# Designing a minibinder for a carboxymuconolactone decarboxylase-like protein

A tryptophan presents its broad indole ring from a helix of our target, a carboxymuconolactone decarboxylase-like domain-containing protein from Chloroflexota. The site around it mixes aromatic, aliphatic and charged side chains.

Target sequence: MIHSPEMRRRANHLVHYLRDESELPQRILELAKLIAGRAMDCEFIWNAHAAWGRREGLSDALVSALRDKTSLPPAPADEQALIDFAKELFATKRVKQETFDAAIDQFGARQLTELTTLMGYYSLLAMNANAFEINLPENRTEPVLPV

Starting 70-residue minibinder: GLQEVLDRVEYLIEEHKFRGGMQHAASHINDFMGSPEAFNQVEDAFGSAVIGLLEYLIKNPDDTSVLFAD

Predicted starting complex, target first:
């Protein structure tokens, strides 16, 4: 344990699985990262992953509504199930049964756990970026988050 | 390039400048938006600085000065 980079290797092993070995579309993985980043008001995560999210197929309208916390546009069933699940989880710290069941219908137990874990990991990054006052990248690609 | 950014973050971690490592990764990550693999490595370097801070503080719990070391 002492002096060992083993914790870093194990954390990297987990996130590499979530990004590279999950059968989830990258569009859904990027959506999960965006929702976590926005819930944490983390510019570091939001700036890059808004760009990745659009590249992976999230609509401009959805990304803008998430950024501005305005009414969300209609979304495909998988995106909608994730949004409802994650919004409740971050806002109330609990998920209603009907929302949970809809997420299970779309993703199943394994992938819903992967998404929950992914949002937890990006929340970990966001908390540290915010607590230690990490600044926006010099070459940012997104407007500053409204807070 | 990528290896230079990763080496700099690792150097900062080794010097117990963990916030500096986080900031260096964050400042450069958008340079790698052309490659998912390169982007992920820089994001992982940010995470490594986060975990490195924790690993250091487990052994040095009273060293509060490290929290904002650049």
């Amino acid at each position: 344990m002492i002096h060992s980079p083993e914790m870093r290797r194990r954390a990297n092993h987990l996130v590499h699985y979530l990004r590279d070995e999950s059968e989830l579309p990258q569009r859904i993985l990027e959506l999960a990262k965006l929702i976590a980043g926005r819930a944490m008001d983390c510019e570091f995560i939001w700036n890059a992953h808004a760009a990745w999210g659009r590249r992976e197929g999230l609509s401009d309208a959805l990304v803008s509504a998430l950024r501005d916390k305005t009414s969300l546009p209609p979304a495909p069933a998988d995106e909608q199930a994730l949004i409802d699940f994650a919004k409740e989880l971050f806002a109330t710290k609990r998920v209603k049964q009907e929302t949970f069941d809809a997420a299970i219908d779309q993703f199943g137990a394994r992938q819903l756990t992967e998404l929950t874990t992914l949002m937890g990991y990006y929340s970990l990054l966001a908390m540290n970026a915010n607590a230690f006052e990490i600044n926006l990248p010099e070459n940012r690609t997104e407007p500053v988050l409204p807070v | 390039g990528l290896q230079e950014v990763l080496d700099r973050v690792e150097y900062l971690i080794e010097e117990h400048k963990f916030r500096g490592g986080m900031q260096h990764a964050a400042s450069h990550i958008n340079d790698f938006m052309g490659s998912p693999e390169a982007f992920n490595q820089v994001e992982d370097a940010f995470g490594s600085a986060v975990i490195g801070l924790l690993e250091y503080l487990i052994k040095n719990p009273d060293d509060t000065s490290v929290l904002f070391a650049d």

Every structure and outcome here comes from computational prediction, not measurement. That tryptophan, target Trp52, meets the binder where a loop leads into helix 3. Each mutant is built on the template, meaning the best design so far, and compared with it. Changes always refer to the binder.

## The face of binder helix 2

Q: Binder Met22 rests against target Phe132 and Ile134. With M22Y, would the complex be more or less stable?

A: Less stable, by prediction, so Met22 stays. The tyrosine keeps both partners and hydrogen-bonds to target Asn128, but binder Gln23 loses a hydrogen bond to target Asn135. The rigid ring may displace its neighbours.

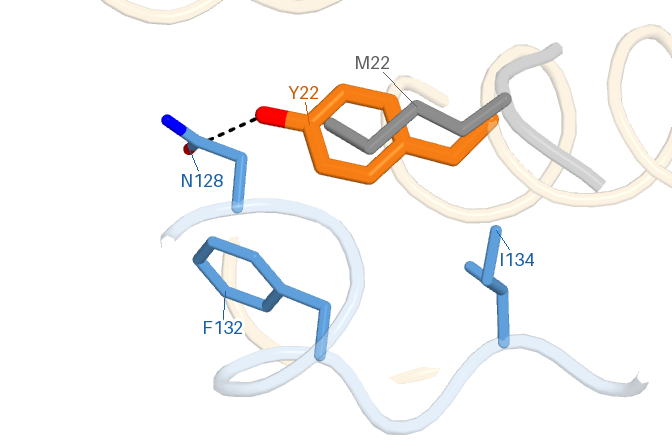
M22Y beside target Asn128, Phe132 and Ile134, with the old side chain gray, the new one orange and target residues blue. The close-ups each come from a single predicted structure, whose polar contacts are dashed; the text goes by what most predictions agree on, which may be fewer bonds.

Q: Binder Ile29 touches target Phe44. What binding outcome should we expect from I29M?

A: Likely improved, and this mutant becomes the template. Methionine touches the same ring, so the contacts alone do not explain the gain.

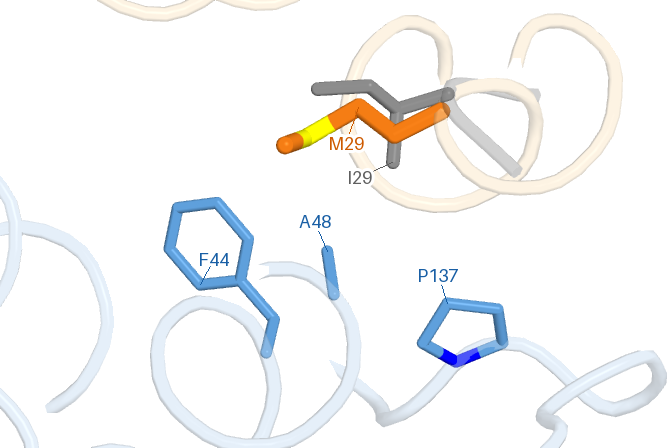
I29M with target Phe44, Ala48 and Pro137.

## Binder helix 3 and its surroundings

Q: Binder Asn40, in helix 3, lies against target Arg19. Would N40D be worth keeping?

A: No, predicted binding declines sharply. The aspartate forms a salt bridge with target Arg19 but also sits near target Asp20. In this template, repulsion may outweigh the new attraction.

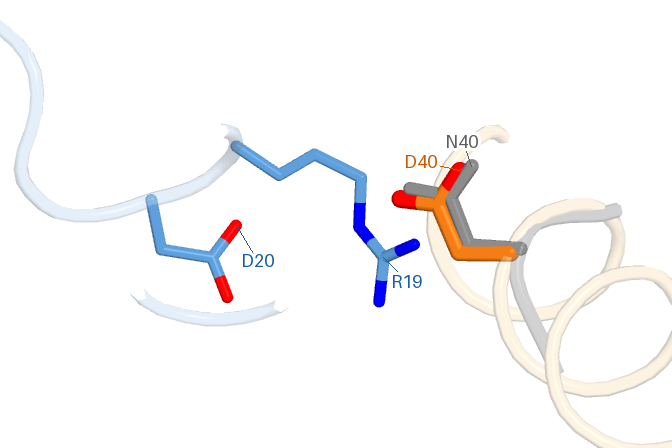
N40D with target Arg19 and Asp20.

Q: Binder Met33, in the loop, contacts target Ala48, Trp52 and Arg55. Does M33Q make the design bind better?

A: No, it is predicted to bind worse. Glutamine hydrogen-bonds to target Trp52, Arg55 and the Ala48 backbone, but these bonds apparently cannot replace methionine's nonpolar packing.

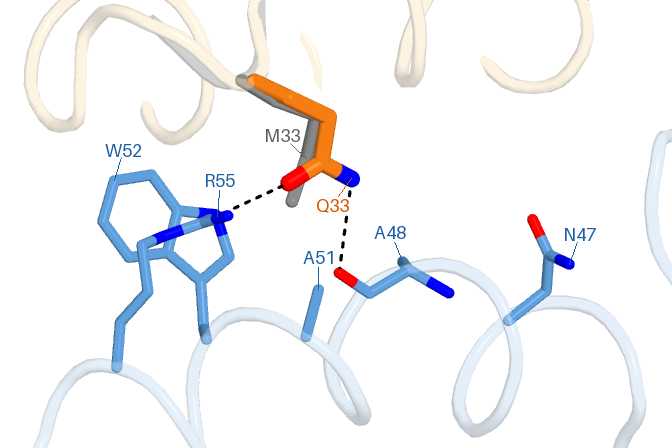
M33Q among target Asn47, Ala48, Ala51, Trp52 and Arg55.

Q: Binder Glu43, in helix 3, forms a salt bridge with target Arg19 and hydrogen bonds with target His49 and Tyr122. Would E43K make the complex more or less stable?

A: Far less stable in the prediction. Lysine still bonds to target Tyr122, but loses the other two partners and brings a positive charge near target Lys33. This pocket seems suited to an acid.

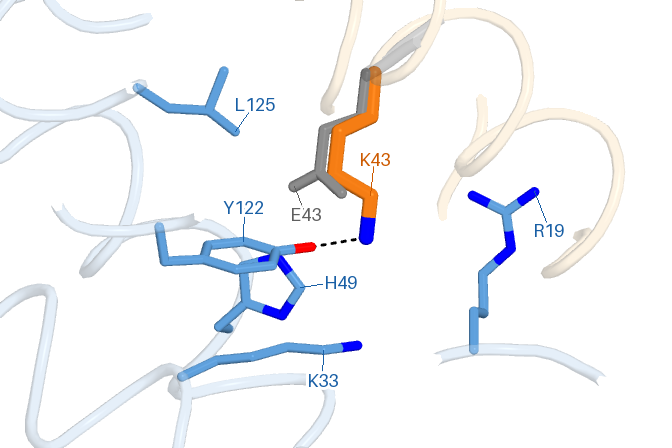
E43K with target Arg19, Lys33, His49, Tyr122 and Leu125.

Q: In binder helix 3, Pro36 touches target Trp52, and Phe46 nestles among target Phe44, Leu125, Ala129 and Ile134. Binder Leu67, in helix 4, meets target Phe132. How should P36D/F46H/L67M compare with the template?

A: Binding is likely much impaired. Binder Asp36 and Met67 keep their partners, whereas His46 retains only target Phe44. A polar ring in a hydrophobic pocket is a plausible cause, though the three changes cannot be separated.

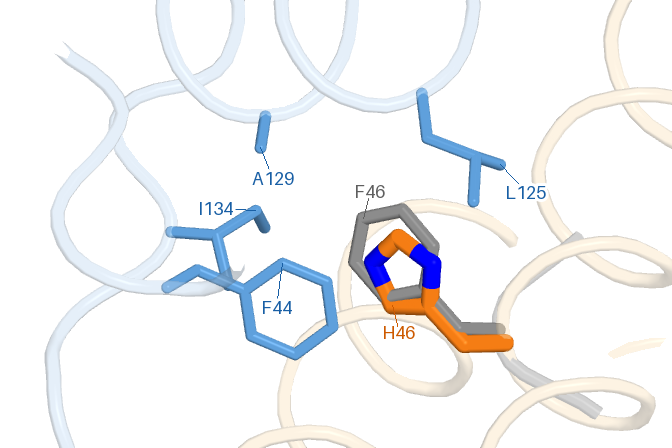
F46H with target Phe44, Leu125, Ala129 and Ile134.

Q: Binder Phe39, in helix 3, fits against target Ala48, His49 and Trp52. Is F39W worth adopting?

A: No, modelled binding falls steeply. Tryptophan touches the same three residues, so lost partners are not the explanation. The larger ring may simply fit poorly.

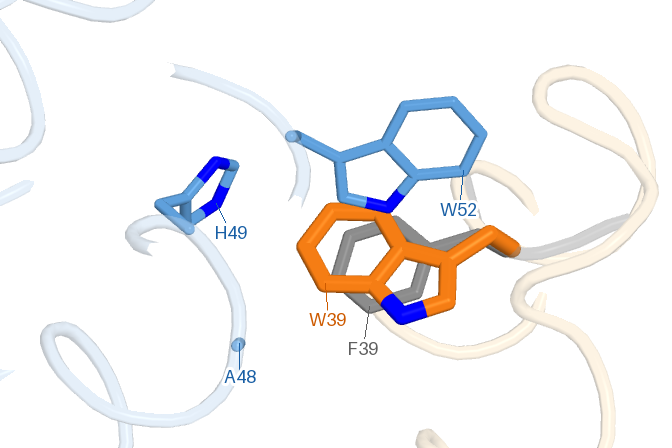
F39W against target Ala48, His49 and Trp52.

Q: Along binder helix 3, Pro36, Asn40 and Leu53 touch target Trp52, Arg19 and Phe132, respectively. Does P36R/N40D/L53Q improve binding?

A: Yes, predicted binding goes up, and all three enter the template. Binder Arg36 keeps target Trp52, reaches target Gln26 and forms salt bridges with target Glu30 and Glu56, despite nearby target Lys33. Binder Asp40 again pairs with target Arg19 near Asp20, while binder Gln53 only grazes target Phe132.

Since N40D alone fares badly, its companions appear to offset or alter its effect, perhaps through arginine's salt bridges.

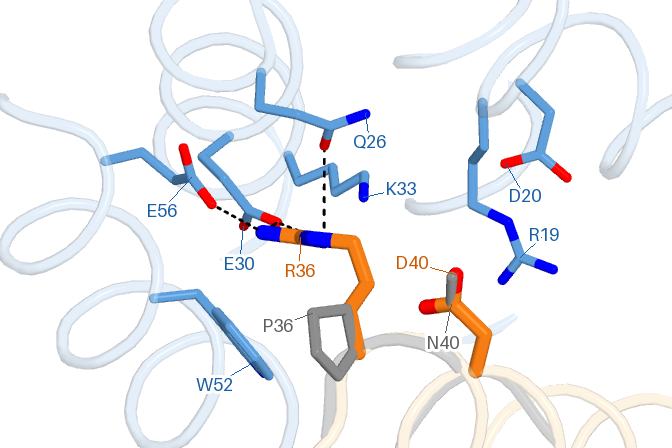
P36R/N40D with target Arg19, Asp20, Gln26, Glu30, Lys33, Trp52 and Glu56.

## Across the site and out to the target's termini

Q: Binder Asn30, in helix 2, touches target Asn139. Binder Glu55, in helix 3, lies along target Ser4, Pro5, Met7 and Arg8, bonding to the backbone of the last two. Binder Phe68, in helix 4, covers target Phe132 and Glu133. Would N30Q/E55F/F68K raise or lower the complex's stability?

A: Lower it, the prediction says. Binder Gln30 bonds to target Asn47, but Phe55 keeps only target Met7, and Lys68 finds no steady partner. The lost backbone bonds and aromatic packing may both matter.

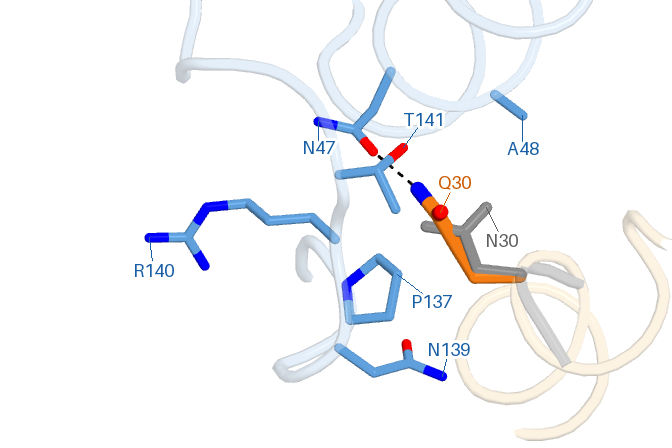
N30Q with target Asn47, Ala48, Pro137, Asn139, Arg140 and Thr141.

Q: Binder Glu10, in helix 1, pairs with target Arg8, and binder Ala26, in helix 2, touches target Phe44. Binder Glu43 links target Arg19, His49 and Tyr122. What is expected of E10K/A26G/E43D?

A: Binding is likely far weaker than the template's. Binder Lys10 loses the salt bridge, Gly26 hardly reaches the target, and Asp43 holds only target Tyr122. Aspartate may be too short, and glycine may loosen its helix, but no single change is isolated.

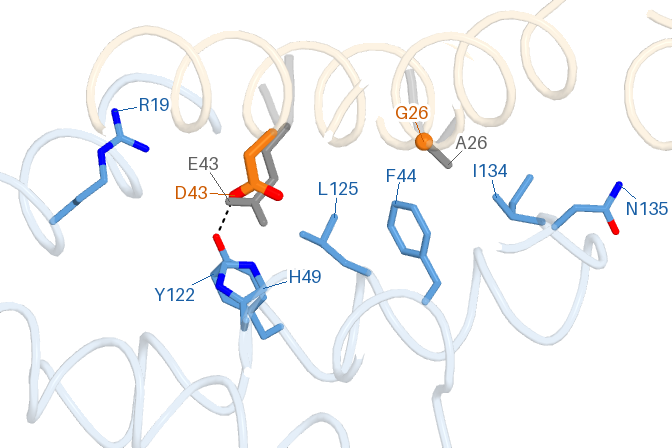
A26G/E43D with target Arg19, Phe44, His49, Tyr122, Leu125, Ile134 and Asn135.

Q: Binder Leu54, in helix 3, touches target Met7, next to where binder Glu55 grips the backbone. Binder Leu67 meets target Phe132. Would L54V/E55Q/L67N be worth keeping?

A: No, computed binding declines. Binder Val54 and Gln55 still touch target Met7, but Gln55 bonds only to the backbone of target Arg8, and binder Asn67 loses steady contact. Thinner coverage of both patches probably contributes.

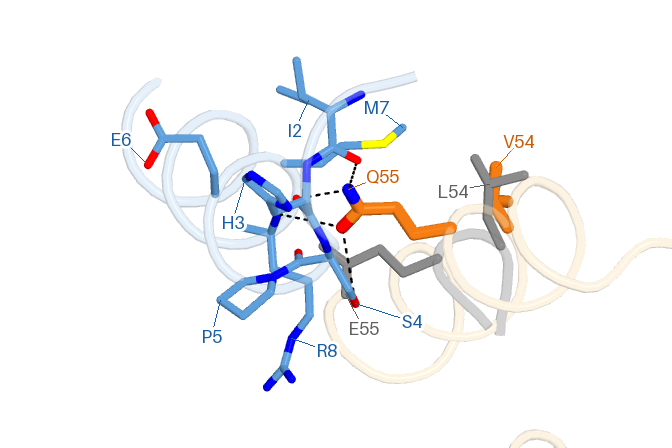
L54V/E55Q beside the target stretch from Ile2 to Arg8.

Q: Binder Arg36 bridges target Glu30 and Glu56, and binder Phe39 sits against target Ala48, His49 and Trp52. Binder Lys59, late in helix 3, just brushes target Ser4. Does R36E/F39Q/K59D bind better?

A: No, it is predicted to bind worse. Binder Glu36 faces a like charge in target Glu56, Gln39 trades ring packing for a bond to the backbone of target Ala48, and Asp59 has no lasting contact. Either of the first two could explain the decline.

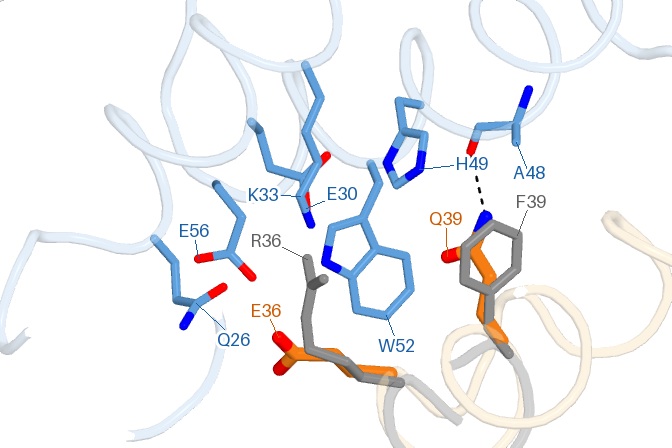
R36E/F39Q with target Gln26, Glu30, Lys33, Ala48, His49, Trp52 and Glu56.

Q: Binder Met29 touches target Phe44, while binder Ala38, in helix 3, has no steady target partner. With M29I/A38E, would the complex be more or less stable?

A: More stable, as modelled, and this becomes the template. The restored isoleucine touches target Phe44, binder Glu38 makes no steady contact, and binder Asn30 now reaches target Thr141. These contacts do not clearly explain the gain, and the paired changes cannot show that isoleucine itself now beats methionine.

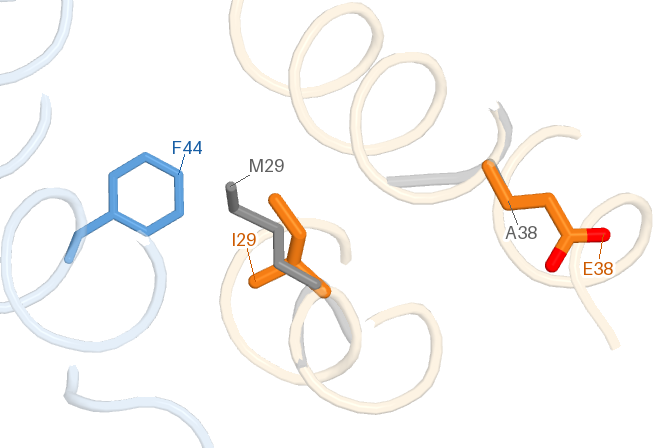
M29I/A38E with target Phe44.

Q: Binder Asp31, in helix 2, hydrogen-bonds to target Asn139, and binder Glu55 to the backbone of target Met7 and Arg8. What should we expect from D31E/E55A?

A: Likely impaired binding. Binder Glu31 has no steady partner, and Ala55 touches only target Ser4. Losing hydrogen bonds near both ends of the target chain is a reasonable explanation.

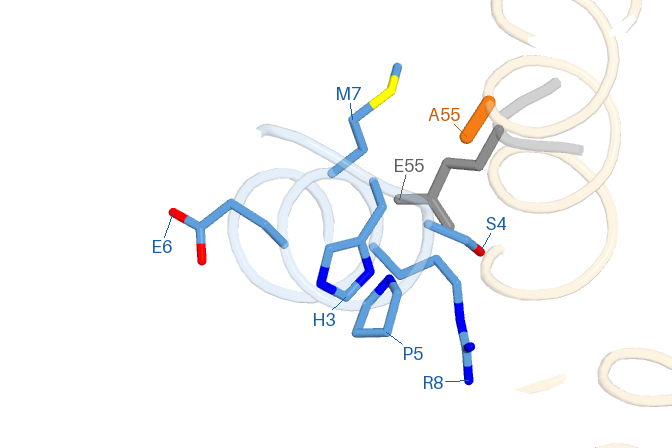
E55A beside the target stretch from His3 to Arg8.

## The middle of binder helix 3

Q: Binder Glu43 ties together target Arg19, His49 and Tyr122, while binder Phe46 fills the hydrophobic pocket beside target Leu125. Is E43D/F46W worth adopting?

A: No, predicted binding drops greatly. The binder cannot be placed with confidence, so its new contacts are unknown. A shorter acid and a bulkier ring might each spoil the fit.

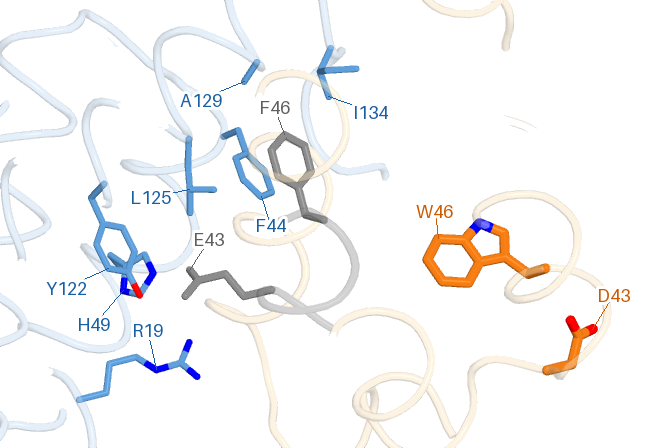
E43D/F46W laid onto the template's pose, with target Arg19, Phe44, His49, Tyr122, Leu125, Ala129 and Ile134.

Q: Binder Val50 leans on target Asn128. Does V50T strengthen binding?

A: No, it is predicted to bind far worse, again without a reliable bound arrangement. Threonine replaces a methyl with a hydroxyl, which may be costly to bury, but there are no contacts to confirm this.

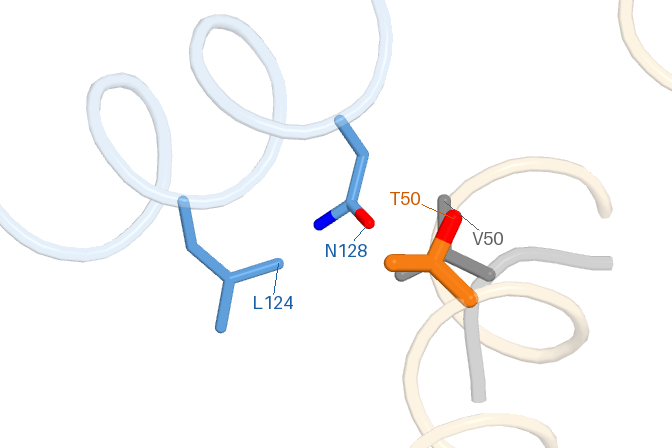
V50T with target Leu124 and Asn128.

## The whole interface

The best design is the template produced by M29I/A38E. It differs from the start by P36R/A38E/N40D/L53Q, has a confidently modelled interface and is predicted to bind far better.

Final sequence: GLQEVLDRVEYLIEEHKFRGGMQHAASHINDFMGSREEFDQVEDAFGSAVIGQLEYLIKNPDDTSVLFAD

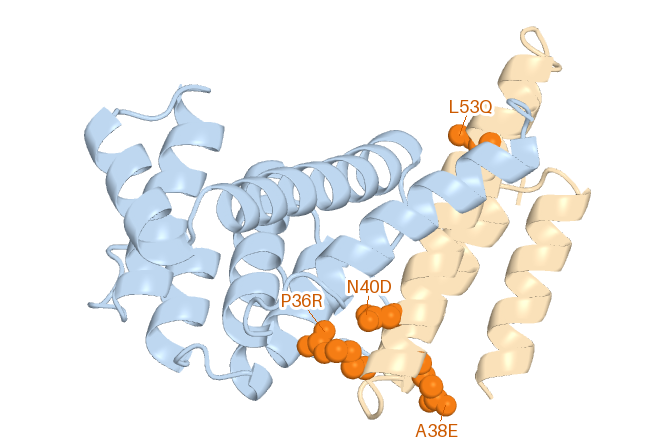
The final complex, with the target pale blue, the binder pale orange and side chains that differ from the start as orange spheres.

The predictions favor an interface carried by binder helix 3. It wants phenylalanine at 39 against target Ala48, His49 and Trp52, and glutamate at 43 to reach target Arg19, His49 and Tyr122. Valine suits position 50, beside target Asn128. Combined changes also support phenylalanine at 46 in the hydrophobic pocket, arginine at 36 between target Glu30 and Glu56, and glutamate at 55 along the target's N-terminal backbone.

Around that helix, the predictions favor methionine at binder positions 22 and 33, a nonpolar side chain at 29 against target Phe44, and probably leucine at 67 against target Phe132. Aspartate at 40 is supported only alongside binder Arg36 and Gln53.

They disfavor bigger aromatic side chains at binder positions 22 and 39, a positive charge at 43, and polar replacements at 33 and 50. Less certainly, they also disfavor shortening binder Glu43 or replacing Phe46. On this target, a new hydrogen bond seldom appears to repay lost nonpolar packing.